Designing a nanobody against the Sigma-54 modulation protein from Alphaproteobacteria

Target sequence: MKMTDLRVRVTGRNLDVGETMRTKITEDLNRGIARYSSSRDGDAVVTLSKERHLYIVEILLHLDSKVSLEVKADAAEPHAAFAQALEKIEKRVRRTKRKLTDHHNSEKEKGLAAD

Starting nanobody, numbered sequentially along the chain: EVQLVESGGGLVQAGGSLRLSCAASGSIFSDSLLRWYRQAPGKQRELVASIFTARLIFYVDSVKGRFTISRDNAENTLYLQMNSLKPEDTAVYYCWDLDLSSSNSEYWGQGTQVTVSS

The two are predicted to dock like this:
Amino acid sequence: MKMTDLRVRVTGRNLDVGETMRTKITEDLNRGIARYSSSRDGDAVVTLSKERHLYIVEILLHLDSKVSLEVKADAAEPHAAFAQALEKIEKRVRRTKRKLTDHHNSEKEKGLAAD
Amino acid sequence: EVQLVESGGGLVQAGGSLRLSCAASGSIFSDSLLRWYRQAPGKQRELVASIFTARLIFYVDSVKGRFTISRDNAENTLYLQMNSLKPEDTAVYYCWDLDLSSSNSEYWGQGTQVTVSS
């Protein structure tokens, strides 16, 4: 198998997460994040919980040796909380990957500083 | 039922090291999301580090590079190696376990005191 997938574990903290929601989360994370994984399998744990009137989603992510991140988001609806968490972690993955590429490509030829 | 017992805390001078342990009674660590939290007097409990697998690890910025979280599933024990300790690290440290296998049950330890003097 040539394809490398993000291995996603979805769980609830004192909350049952249905199969449809598990599948949606797994598909959305793979669609949004797995393309940033170079040639290695990534892993993620997604935790959903409810505090009072808010759903909270936490994503712990490992894409490769240099990218390990955790984000948290909340919203009144569980799908919205996940969408916000996904957006946050996508932005941080993009920023982190860009910094690694810029450092590698610009180091010696442009002096020691890169933007 | 899982019970978590922290140990390894104590008084240490700034710059020193401590290793915290969290032993689980019962069984379960093989499929658990594990965390260390800490709480200084008068402050809210805060996350320190998370671990699910050897690759799935996170540290808050204030401890990154100084603390190392690890786990030994054969011994059902979670560890926190704390190096280059600062007075700001003074807190009660708590072990946290979310069992992902069947019940999604959450467990807390009772905490161990870490005091870092100048």

Every structure and outcome here comes from prediction, with no affinity measured.

Trial 1. R35I+L56G+L100Y changes all three CDRs. R35 forms salt bridges with target E58 and E70, L56 rests against target D43, A44 and L60 to H62, and L100 contacts target R9 and T11. The variant comes out far behind the starting design in the prediction, with no reliable pose. Losing both the charge pairing and the leucine's packing is a plausible cause.

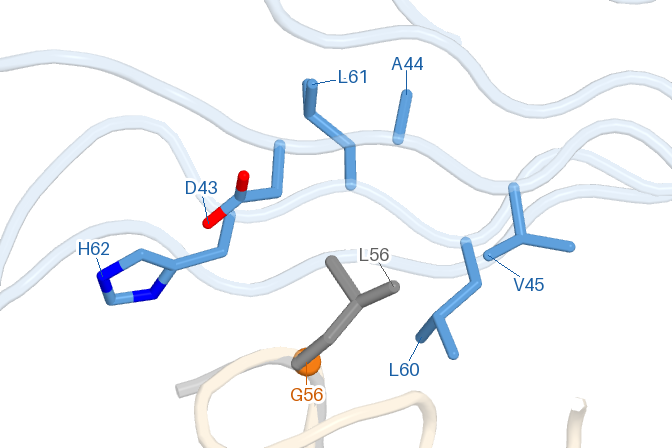
L56G, overlaid on the earlier pose near target D43 and L60 to H62, with the old side chain gray, the new orange and target residues blue. Throughout, dashed lines are the polar contacts of just the one model drawn; a bond that most other predictions lack is treated as absent in the text.

Trial 2. L33F enlarges a CDR1 residue that only grazes target T47 and L60. The prediction puts it far behind, and the complex cannot be modelled with confidence. Probably there is no room for a ring: light contact need not mean spare space.

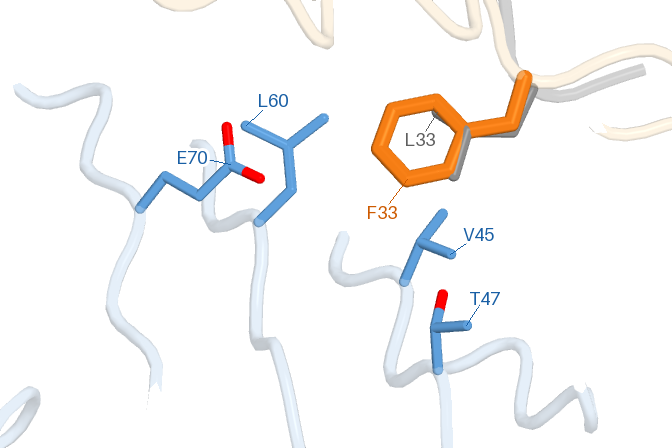
L33F beside target T47 and L60.

Trial 3. F52Y+F58Y adds hydroxyls to two CDR2 rings, which lie against target V45 and target L69 and E70, respectively. The pair comes out ahead and becomes the best design so far. Both rings keep their packing, and Y52 gains a hydrogen bond to target R9. That bond may explain the gain, though neither mutation is tested alone.

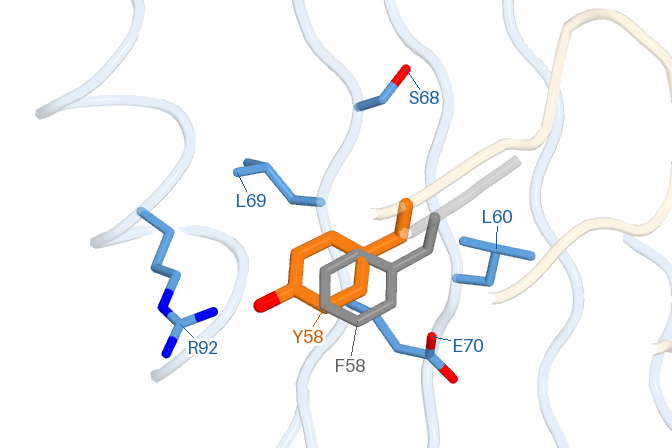
F58Y near target L69, E70 and R92.

Trial 4. In S50N+L98W+N104Q, the serine hydrogen-bonds to target E70, the leucine leans on target R13, and the asparagine hydrogen-bonds to target T11 and G12. The result falls far behind. N50 keeps its bond and W98 spreads over target T11 to R13 and T47, but Q104 loses its bonds and binder L100 leaves target R9. The bulky tryptophan may displace its CDR3 neighbors.

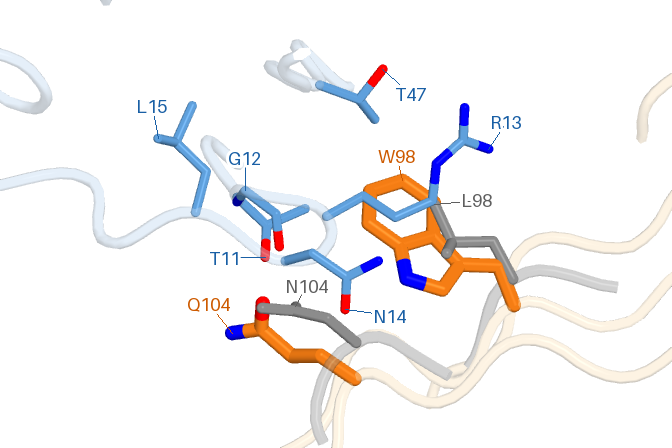
N104Q and L98W along target T11 to L15.

Trial 5. Y52W+L56E replaces the tyrosine bonded to target R9 and the leucine nestled between target D43 and H62. It lands far behind, without a dependable pose. Tryptophan lacks the hydroxyl, and glutamate would bring negative charge beside target D43, so either could be responsible.

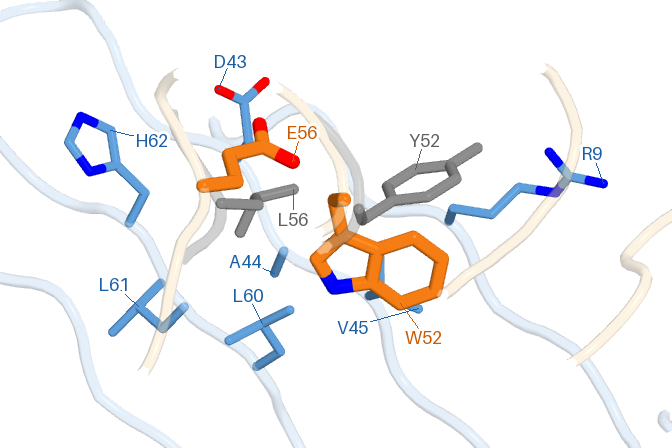
L56E and Y52W, overlaid on the earlier pose near target R9, D43 and H62.

Trial 6. E106D shortens a CDR3 side chain that packs and forms a salt bridge with target R13. This comes out ahead in the prediction and is carried forward. Aspartate makes the same contacts, so they do not explain the gain.

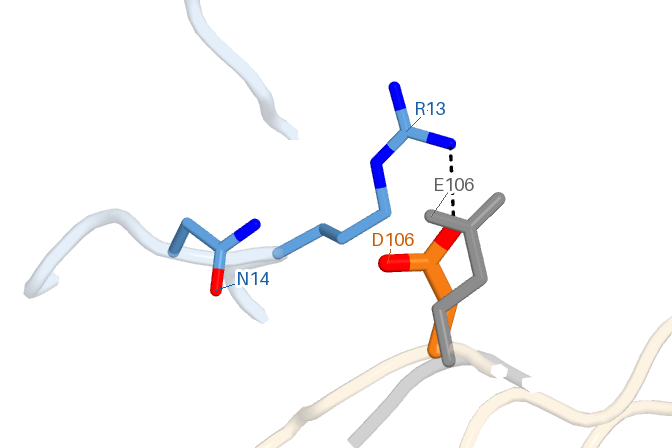
E106D beside target R13 and N14.

Trial 7. I28N+L98F pairs a CDR1 residue that has no lasting target contact with the leucine on target R13. The variant moves ahead, and both mutations are kept. N28 stays off the interface, while F98 covers target T11, R13 and T47. Binder W96 now meets target R13, and the L100 backbone bonds to target T11 as N104 lets go of it, although binder R35 ends up near the like-charged target R13. Broader packing around the ring is the likeliest benefit.

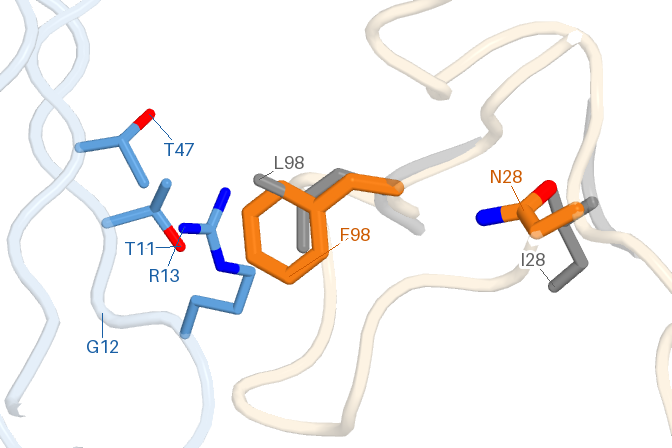
L98F and I28N, shown with target T11, R13 and T47.

Trial 8. S50Q lengthens the CDR2 residue hydrogen-bonded to target E70. It comes out far behind the best design so far, and no convincing pose emerges. Glutamine can also donate hydrogen bonds, so size is the likelier problem, consistent with the setback involving asparagine in trial 4.

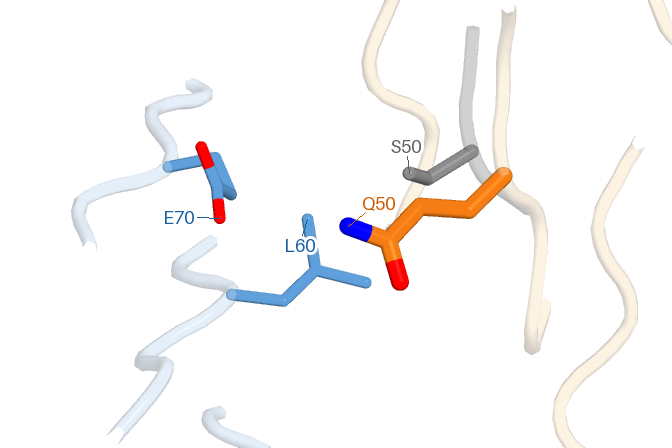
S50Q near target L60 and E70.

Trial 9. L100M+S101G+S103T reworks CDR3. L100 packs against target T11 and V45 and bonds through its backbone to target R9 and T11, S101 brushes target R9, and S103 pairs backbones with target N14. The prediction places the trio ahead, making it the best design so far. M100 adds packing on target R9 but loses the T11 bond, and G101 still only brushes R9. T103 loses steady contact, N104 takes over its pairing, and S105 gives up a backbone bond to target N14. Flexible methionine and glycine may help the loop settle, though their contributions cannot be separated.

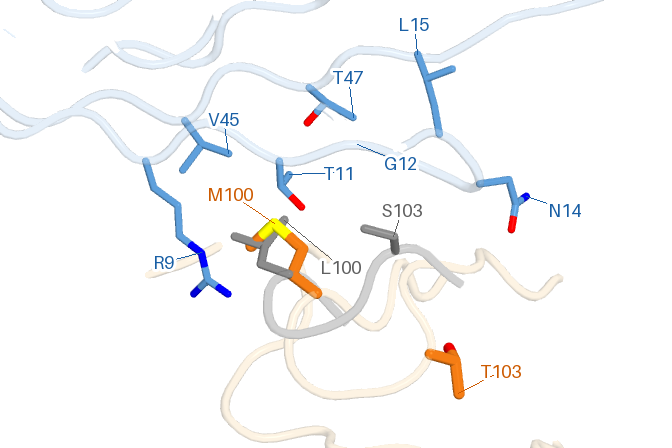
L100M and S103T near target R9, T11, N14 and V45.

Trial 10. L56Y+Y58L swaps two CDR2 side chains. L56 sits against target D43 and L60 to H62, while Y58 covers target L69 and E70 and by now also hydrogen-bonds to target R92. The swap finishes far behind, with no trustworthy pose. A ring may crowd position 56, and leucine at 58 cannot make the hydroxyl's bond.

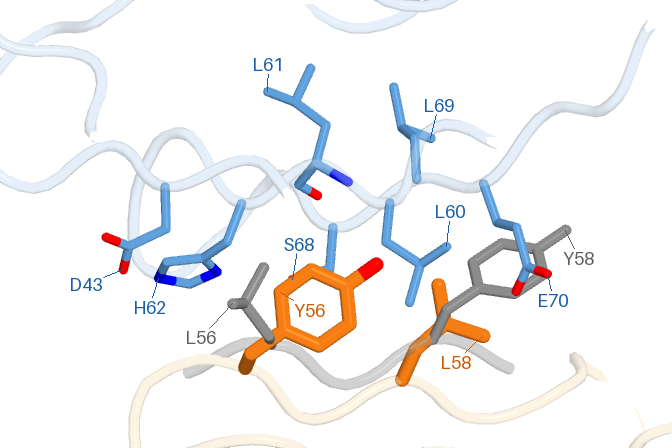
L56Y and Y58L near target L60 to H62, L69 and E70.

Trial 11. R35Y+S105A replaces the arginine bridging target E58 and E70 and a serine hydrogen-bonded to target N14. The variant trails far behind and cannot be placed reliably. Although it removes a positive charge near target R13, losing two salt bridges probably costs more.

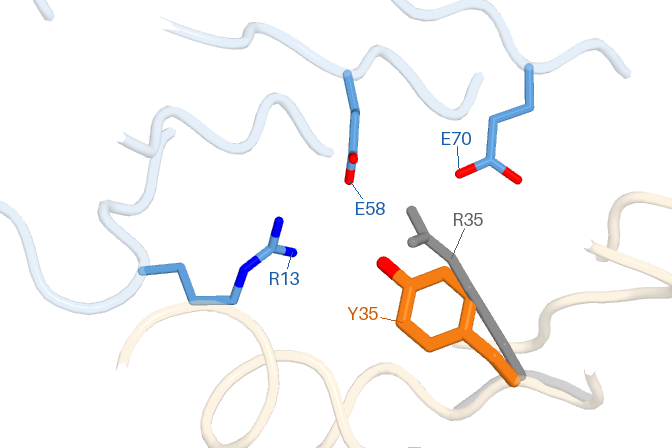
R35Y, overlaid on the earlier pose among target R13, E58 and E70.

Trial 12. N104H+S105K alters two residues bonded to target N14, the first through its backbone. The prediction comes out about level, so neither mutation is kept. H104 preserves the backbone pairing, which needs no particular side chain, while K105 makes only glancing contact. The serine's bond appears dispensable, which points to R35Y as the main problem in trial 11.

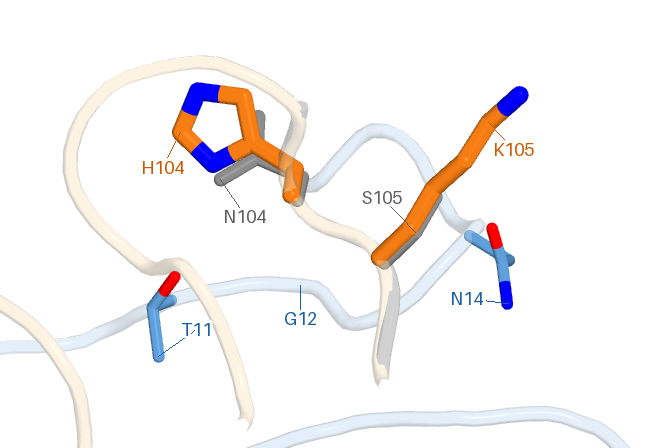
N104H and S105K near target N14.

Trial 13. Y52D+N104T replaces the ring contacting target R9 and V45 and the residue backbone-paired with target N14. It comes out far behind, its pose uncertain. Aspartate might attract target R9 but cannot cover V45 as a ring does, and branched threonine could disturb the loop.

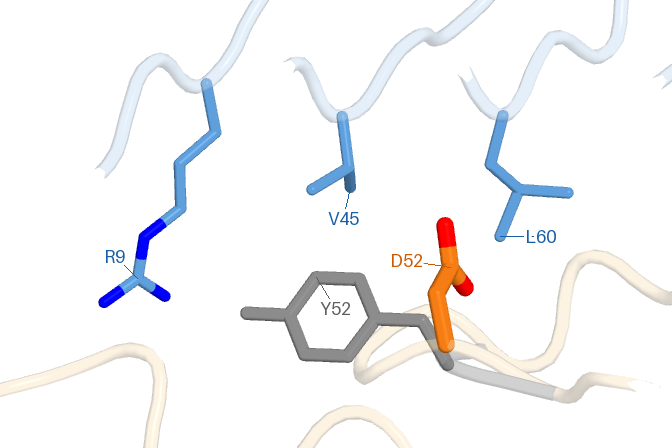
Y52D, overlaid on the earlier pose near target R9 and V45.

Trial 14. Y58H+F98L+M100L changes the tyrosine on target L69, E70 and R92, and restores leucines where F98 covers target T11, R13 and T47 and M100 covers target R9, T11 and V45. The combination drops far behind. H58 loses the R92 bond and L98 loses T11, whereas L100 matches methionine's contacts. Binder N104 regains its bond to target T11, S105 loses its own, and D106 recovers a lapsed salt bridge with target R13. The losses at 58 and 98 seem the likeliest causes.

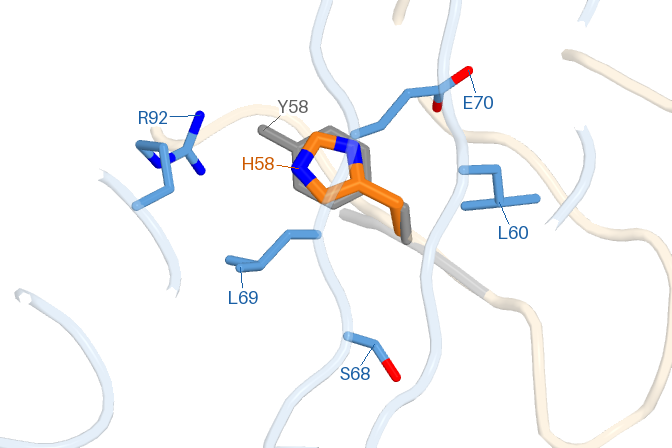
Y58H near target L69, E70 and R92.

Trial 15. R55P+Y58L removes the tyrosine bonded to target R92 and an arginine that lies near target R7, forms a salt bridge with target D43 and hydrogen-bonds to target D41 and H62. The prediction leaves it far behind, with no credible pose. Proline has neither charge nor a backbone NH, so it probably dismantles this network, and Y58L may add to the harm.

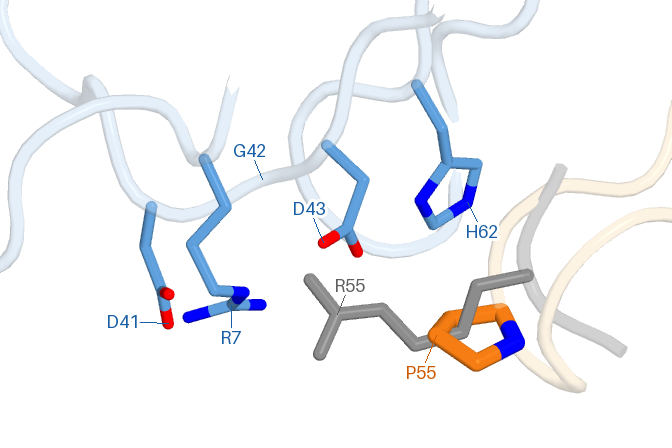
R55P near target D41, D43 and H62.

Trial 16. R35H+F98Y+S105T changes the partner of target E58 and E70, the ring on target T11, R13 and T47, and the serine bonded to target N14. This variant comes out far behind, with no settled pose. Histidine is shorter than arginine and mostly neutral, so the salt bridges probably fail, though the added hydroxyl at 98 may also fit poorly.

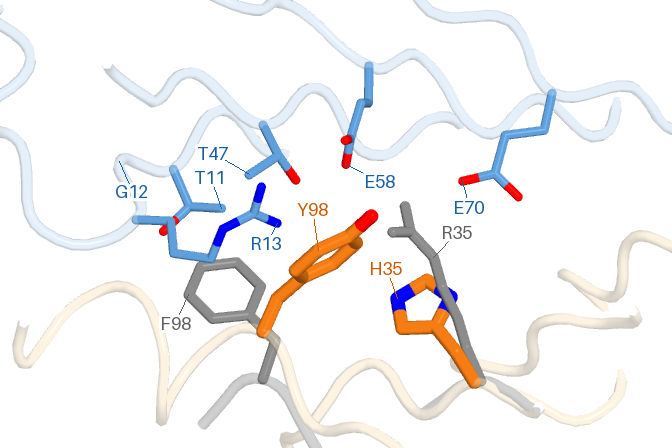
F98Y and R35H, overlaid on the earlier pose near target R13, E58 and E70.

Trial 17. L33F+M100Q alters the leucine skimming target T47 and L60 and the methionine on target R9, T11 and V45. The pair ends far behind, without a reliable pose. L33F did the same alone, so little can be concluded about glutamine.

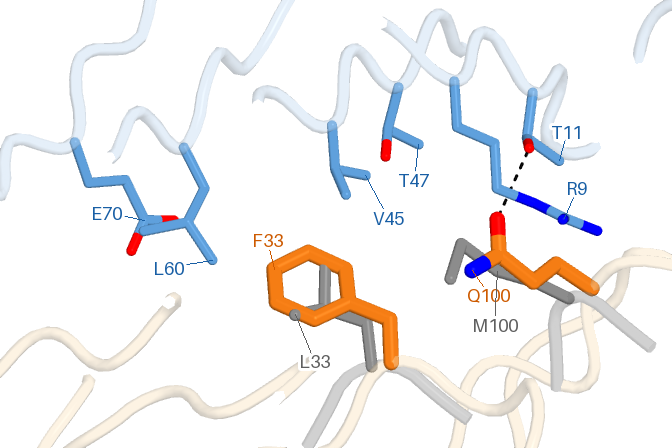
M100Q and L33F near target R9, V45, T47 and L60.

The best design overall is that of trial 9, which carries I28N+F52Y+F58Y+L98F+L100M+S101G+S103T+E106D. It comes out far ahead of the start, with a confidently predicted interface.

Final sequence: EVQLVESGGGLVQAGGSLRLSCAASGSNFSDSLLRWYRQAPGKQRELVASIYTARLIYYVDSVKGRFTISRDNAENTLYLQMNSLKPEDTAVYYCWDFDMGSTNSDYWGQGTQVTVSS

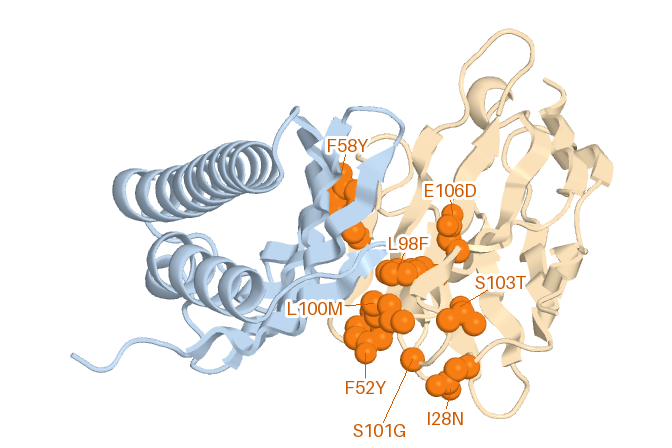
The final complex, with the target pale blue, the binder pale orange and side chains that differ from the start as orange spheres.

The predictions favor a binder that covers the target's strands with hydrophobic side chains and pairs with their charges. Binder D31 meets target R9, R35 meets target E58 and E70, and R55 meets target D43. Tyrosines at binder positions 52 and 58 combine packing with hydrogen bonds to target R9 and R92, and L56 fits against target L60 to H62. In CDR3, the favored set is phenylalanine at 98 over target T11, R13 and T47, methionine at 100 over target R9, T11 and V45, and aspartate at 106 against target R13. Binder positions 104 and 105 tolerate some change.

The clearest things to avoid are a ring at binder position 33 and a longer side chain in place of S50, since L33F and S50Q each fall far behind alone. Replacing R35, R55, L56 or either tyrosine is also disfavored in the predictions, though that evidence comes only from combined mutations.